The target is tRNA (guanine-N(7)-)-methyltransferase.

Target sequence: MRHRKKSWTEKELSENNTLISDATEYKGKWKEFFGNDNPIHIEIGCGKGGFITELSKRNADINYIGIEREKEIMAIALKRSRENGIGKNVAFAVTDAANLTECFEKGEVERIYLNFSDPWHRRKKWAKKRLTYRTFLAVYEQIFPSKGELFLKTDNKVLFESSLNEIADRGWRLHNITFDLHNSDYEGNIMTEYEKRFSELGQPIYRLEGYFNED

Starting minibinder sequence: MIEEFLREKGNTMEEIILYLRAMRYYGYDLDDPEDRAEIREIAFIAAERNGYDGEELFRRFLASL

Predicted structure:
Amino acid sequence: MRHRKKSWTEKELSENNTLISDATEYKGKWKEFFGNDNPIHIEIGCGKGGFITELSKRNADINYIGIEREKEIMAIALKRSRENGIGKNVAFAVTDAANLTECFEKGEVERIYLNFSDPWHRRKKWAKKRLTYRTFLAVYEQIFPSKGELFLKTDNKVLFESSLNEIADRGWRLHNITFDLHNSDYEGNIMTEYEKRFSELGQPIYRLEGYFNED
Amino acid sequence: MIEEFLREKGNTMEEIILYLRAMRYYGYDLDDPEDRAEIREIAFIAAERNGYDGEELFRRFLASL
């Protein structure tokens, strides 16, 4: 029987040690996986991996997990992060945001990043697919500790408006809301390489922080 | 969003094709003529930004499905 030649995406997915083959096997065990008690932050829809790998270099005392639902897109993130170098405090997982409760126990994830997620705006009935829709916020609450954080950046007004309403309706506290991040008085933003590119194009970035507190 | 990543420079044609394939999971239906025309327009924008021929990129995308 002849072996089929592996594509570069198949090689990356099978051979890259930063990819977690099955995140559900680490539910309740992420401290053991990383070998420390550092907080865990995740990026849902990590794309090419540039944001989370940059953060991992800046914050060695935080563990990062990049989440992507599509294997072929994850392969790009794995290739680029390997080529650019990544710290030992970062891993990647292929899973859907709806399944995060199968990957993490309550209290394991302290912060979620949503950067330029899909707005699902071409049909009104697709609002429920947005990563800030109430069913997803409920998923995030089940992996947050008693206090959890959701940081969102987007260039899409429809997504931003719906996210403000969904987060407020869920009873979370909203903070650091801006409709033009690069020209705001907000002092806490660390501009990444991708944000610098947006600023050069003269396009506003909307930003918010959502704070879950069940106490 | 996928469209923003497709508008960046430094993508290989194969990477662009992978991102275009992923659009199917974000509500785009290739059997819908309007969706297909929109994907084609996005493919041409990605091709121009990355130095490729848009017709060739789109044909290779369709062949990859």

All structures and binding effects described here are computed predictions rather than measurements.

## Candidate 1

With N11V/Y25N, the binder comes out behind the starting design, its parent, in the prediction. In the parent, loop residue Asn11 hydrogen-bonds to target Lys48 and Arg80, and Tyr25 in helix 2 rests against target Glu70. A valine side chain cannot form those hydrogen bonds, which may contribute, but the candidate yields no reliable model of the complex and the two effects cannot be separated.

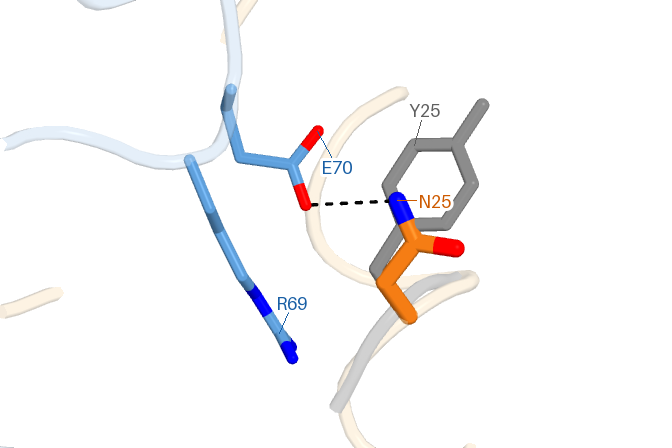
Y25N near target Arg69 and Glu70, with the old side chain in gray, the new one in orange and target residues in blue. Here and below, any dashes link polar atoms that lie close in one sampled model; a bond that most other predictions lack is treated as absent in the text.

## Candidate 2

G27Q/D35W also comes out behind in the prediction. Both parent residues engage target Arg122, loop residue Gly27 through a backbone hydrogen bond and Asp35 in helix 3 through a salt bridge. Tryptophan removes the negative charge, and glutamine may restrict the loop's conformation, although the candidate's placement is too uncertain to confirm either explanation.

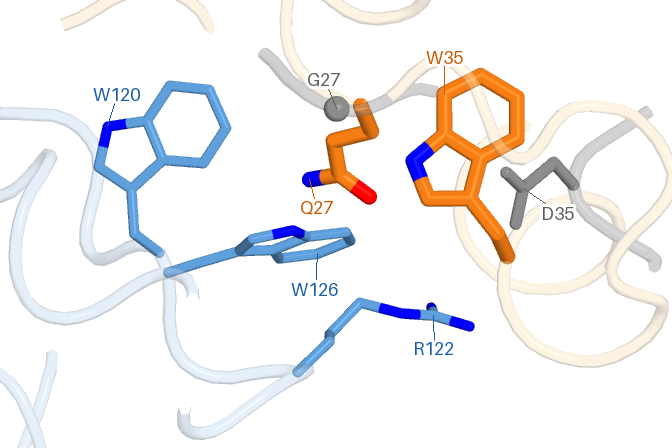
G27Q/D35W with target Trp120, Arg122 and Trp126.

## Candidate 3

The prediction puts Y28Q behind the parent. The binder's Tyr28 lies in a loop, against target Arg122. No dependable bound structure emerges for the candidate, but a flexible, polar glutamine plausibly substitutes poorly for the ring's broad packing surface.

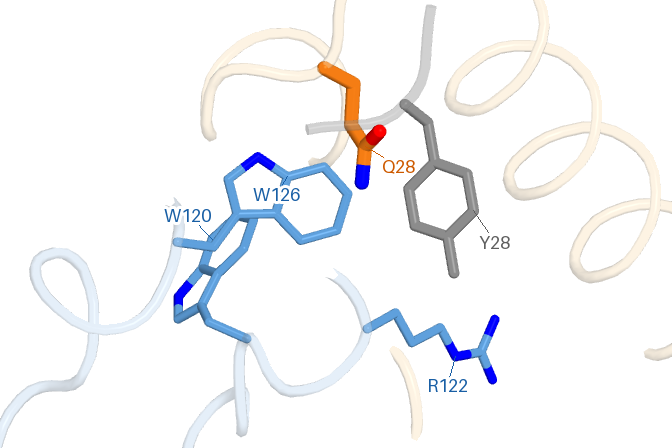
Y28Q beside target Trp120, Arg122 and Trp126.

## Candidate 4

Y19F/A22V, a pair of replacements in helix 2, falls behind in the prediction. The parent's Tyr19 contacts target Ile73 and Ile76, and its Ala22 also meets Ile73. Greater hydrophobicity might seem to suit this patch, yet the candidate cannot be placed with confidence. The lost hydroxyl or crowding by the branched valine could be responsible.

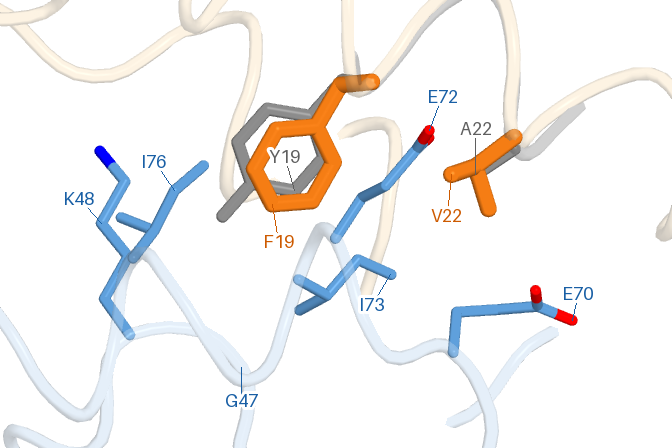
Y19F/A22V among target residues including Lys48, Glu70, Ile73 and Ile76.

## Candidate 5

E4S/Y25N comes out ahead in the prediction and becomes the parent. In helix 1, Glu4 lies against target Phe116, whereas the smaller Ser4 contacts target Tyr194. Asn25 preserves the packing against target Glu70 and adds a hydrogen bond, as suits an amide facing a carboxylate. Neither replacement is tested alone, and Y25N also occurs in candidate 1, so the gain can be assigned only to the pair.

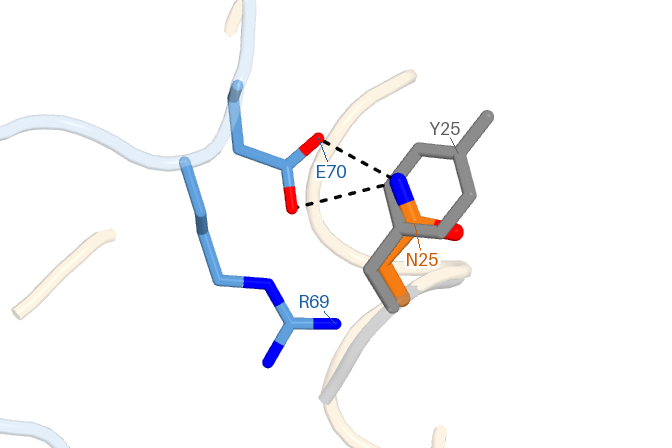
Y25N with target Arg69 and Glu70.

## Candidate 6

S4L is about level with the new parent in the prediction, and Ser4 stays. Leucine keeps the contact with target Tyr194 and also reaches target Phe116. The added hydrophobic contact brings no evident benefit, suggesting that this position tolerates bulk without needing it.

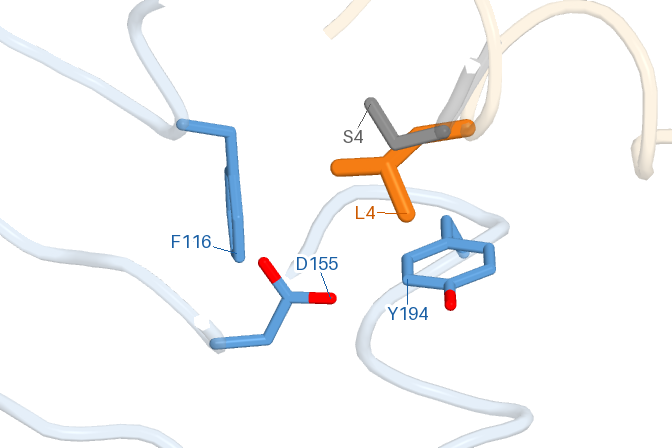
S4L near target Phe116, Asp155 and Tyr194.

## Candidate 7

R21Y leaves the binder far behind in the prediction. Arg21 in helix 2 forms a salt bridge with target Glu72, which neutral tyrosine cannot reproduce. Loss of this pairing is a likely cause, though without a trustworthy model of the complex, poor accommodation of the ring remains possible too.

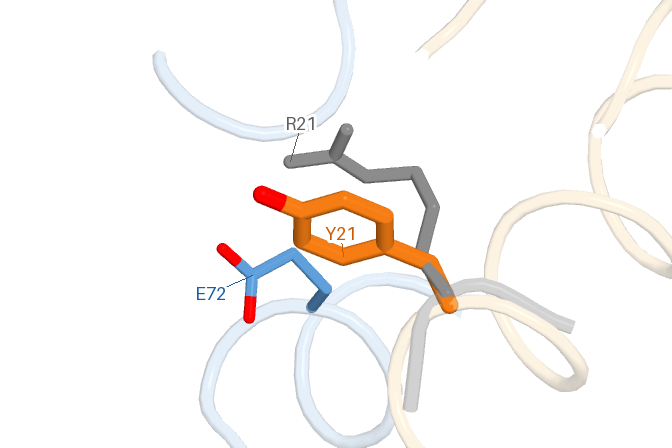
R21Y beside target Glu72.

## Candidate 8

With Y28I, the candidate comes out roughly even in the prediction, so Tyr28 is retained. Isoleucine trades the contact with target Arg122 for packing against target Trp120 and Trp126. Elsewhere, the binder's first two residues gain backbone hydrogen bonds to target Asp118, while its Gly10, Glu15 and Leu18 lose contacts. Set beside Y28Q, this suggests that position 28 needs nonpolar surface more than an aromatic ring specifically.

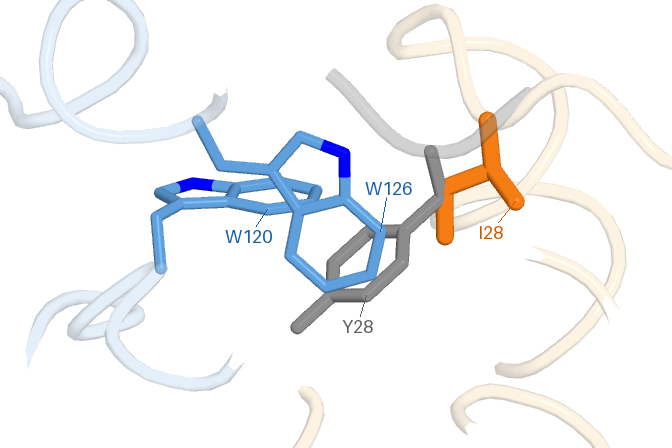
Y28I with target Trp120 and Trp126, the old binder superimposed on the new pose.

## Candidate 9

In the prediction, G10A/N11D comes out behind the parent. In this binder loop, Ala10 loses glycine's backbone hydrogen bond to target Arg80 and only grazes target Lys48. Asp11 forms a salt bridge with Arg80 in place of asparagine's hydrogen bonds to both residues. The salt bridge from binder Glu8 to Lys48 also disappears. Such losses may outweigh the gains, which include a bridge from binder Arg7 to target Asp155.

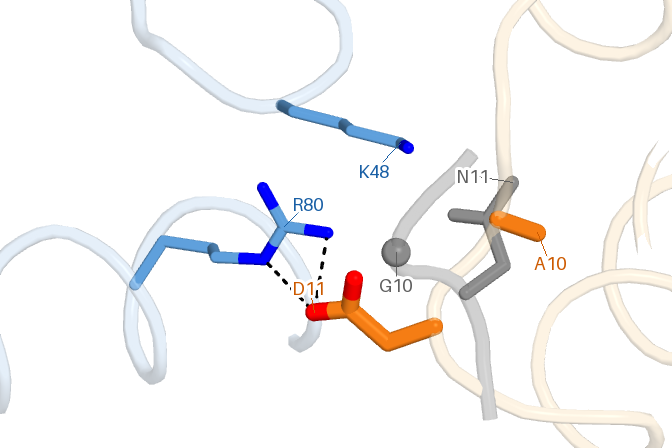
G10A/N11D with target Lys48 and Arg80.

## Candidate 10

N25D ends up behind in the prediction. Aspartate still lies against target Glu70 and gains a backbone hydrogen bond to target Arg69, but the hydrogen bond to Glu70 gives way to two neighboring negative charges. Because asparagine and aspartate are nearly the same shape, repulsion and the loss of a donor are the likely explanation.

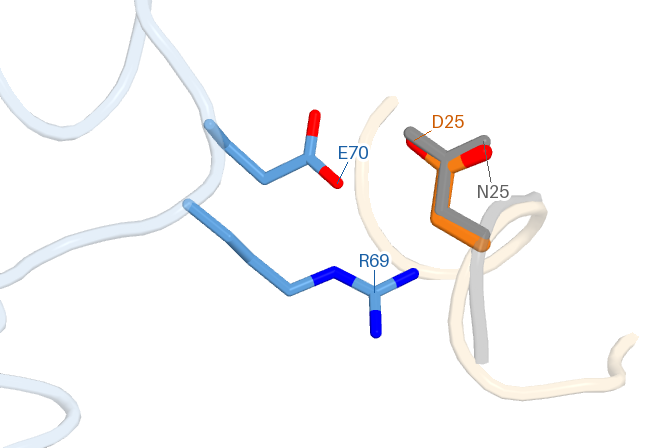
N25D next to target Arg69 and Glu70.

## Candidate 11

The K9N/R21N candidate comes out behind in the prediction. Loop residue Asn9 contacts target Arg197 without the like-charge pairing of Lys9, which should be favorable. Asn21, however, loses the salt bridge to target Glu72 and finds no stable partner. Together with R21Y, this points to position 21, although the effect of K9N is not isolated.

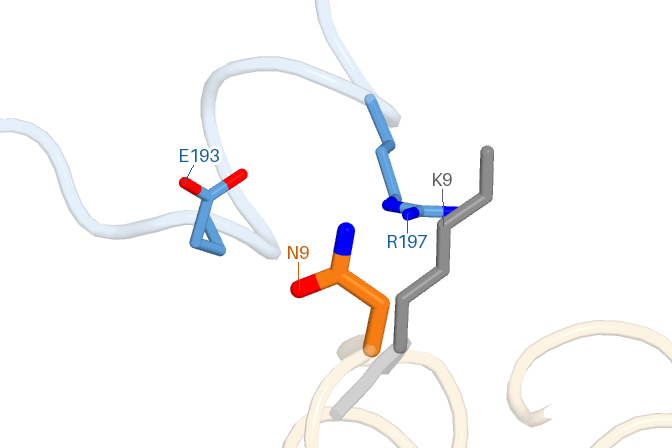
K9N near target Glu193 and Arg197.

## Candidate 12

L18I comes out far ahead in the prediction and is carried forward. Leu18 in helix 2 sits against target Trp8, Glu72 and Ile76; isoleucine keeps these neighbors and adds target Ile73. Branching closer to the backbone may fit the target's helical surface better, although the modest change in contacts does not fully explain so large a gain.

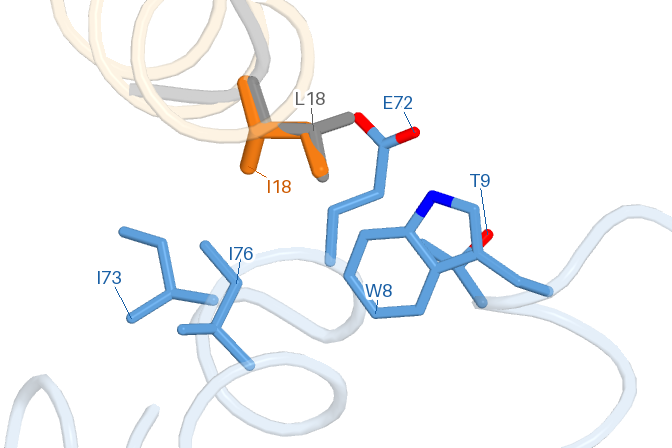
L18I among target Trp8, Thr9, Glu72, Ile73 and Ile76.

## Candidate 13

F5L moves the binder ahead in the prediction, giving a new parent. Phe5 in helix 1 contacts target Lys48, while leucine meets both Lys48 and the adjacent Gly47. The smaller aliphatic side chain may settle more easily against this target loop. Binder Ile18 loses its contact with target Trp8, which therefore seems dispensable.

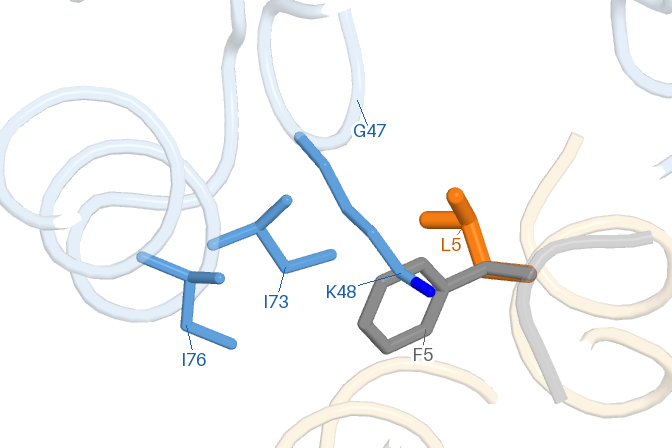
F5L with target Gly47, Lys48, Ile73 and Ile76.

## Candidate 14

The prediction places S4L/N25H far behind the parent. Leu4 again touches target Phe116 and Tyr194. His25 keeps a hydrogen bond to target Glu70 and extends its packing to target Arg69, while contacts near the binder's N terminus rearrange and Leu5 leaves target Gly47. Since S4L alone is neutral in an earlier parent, the bulkier histidine is the likelier cause, but its contacts do not show why.

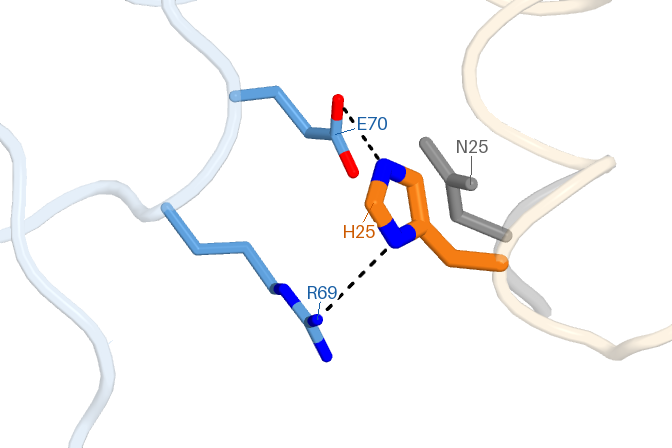
N25H beside target Arg69 and Glu70.

## Candidate 15

E15D/I18V, which shortens two side chains in helix 2, comes out far behind in the prediction. Asp15 still touches target Ile76, but its salt bridge goes to target Lys79 instead of Arg80. Val18 has the same neighbors as isoleucine, and binder Glu14 loses its hydrogen bond to target Trp8. The shifted charge pairing, looser packing or both may underlie the decline.

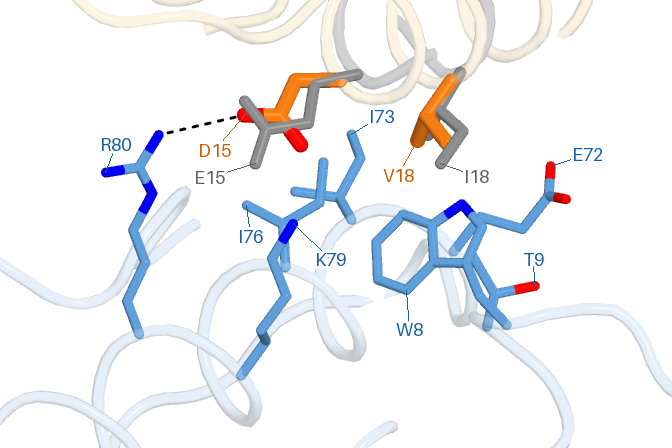
E15D/I18V with target residues including Trp8, Ile73, Ile76, Lys79 and Arg80.

## Candidate 16

L5I finishes about level in the prediction, and Leu5 is kept. Both isomers contact target Gly47 and Lys48. Binder Ile2 and Ala22 gain contact with target Ile73, and Ala22 leaves target Glu70, with little net effect. Branching appears to matter less here than at position 18.

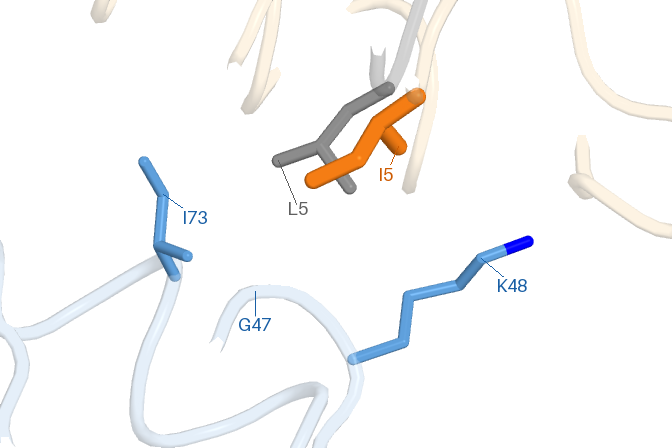
L5I near target Gly47, Lys48 and Ile73.

## Final design and target preferences

The best design overall is candidate 13, which carries E4S/F5L/L18I/Y25N. It comes out far ahead of the starting design in the prediction, with a confidently modelled interface.

Final sequence: MIESLLREKGNTMEEIIIYLRAMRNYGYDLDDPEDRAEIREIAFIAAERNGYDGEELFRRFLASL

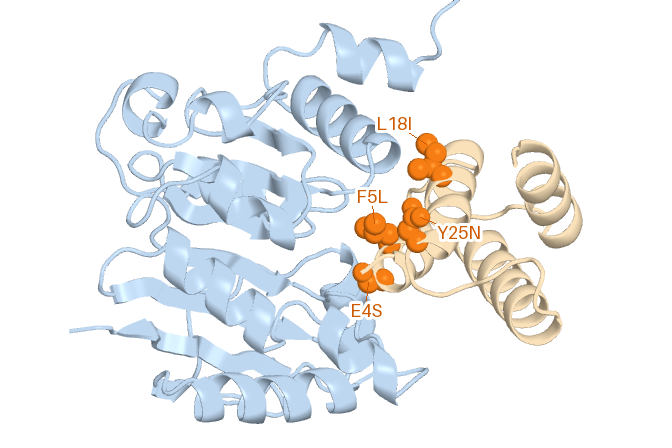
The final complex, with the target in pale blue, the binder in pale orange and side chains that differ from the start as orange spheres.

The predictions favor a binder whose helix 2 covers target Ile73 and Ile76 and complements the charges around them. Isoleucine at binder position 18 gives the clearest single gain, with Tyr19 packing alongside. Around these, the favored design pairs Arg21 with target Glu72, Glu15 with target Arg80, and the small neutral donor Asn25 with target Glu70.

In helix 1, the predictions favor leucine or isoleucine at position 5, against target Gly47 and Lys48, while position 4 accepts serine or, in the background where it is tested alone, leucine. Position 28 is best given a side chain with nonpolar surface, such as tyrosine or isoleucine. Binder Gly10 and Asn11, facing target Arg80 and Lys48, and binder Gly27 and Asp35, facing target Arg122, appear worth keeping, though the evidence comes from paired replacements.

The predictions disfavor removing the positive charge at position 21, placing an acid at 25 and placing glutamine at 28. With less certainty about the individual residues, they also argue against histidine at 25, shorter side chains at 15 and 18, and phenylalanine at 19 combined with valine at 22.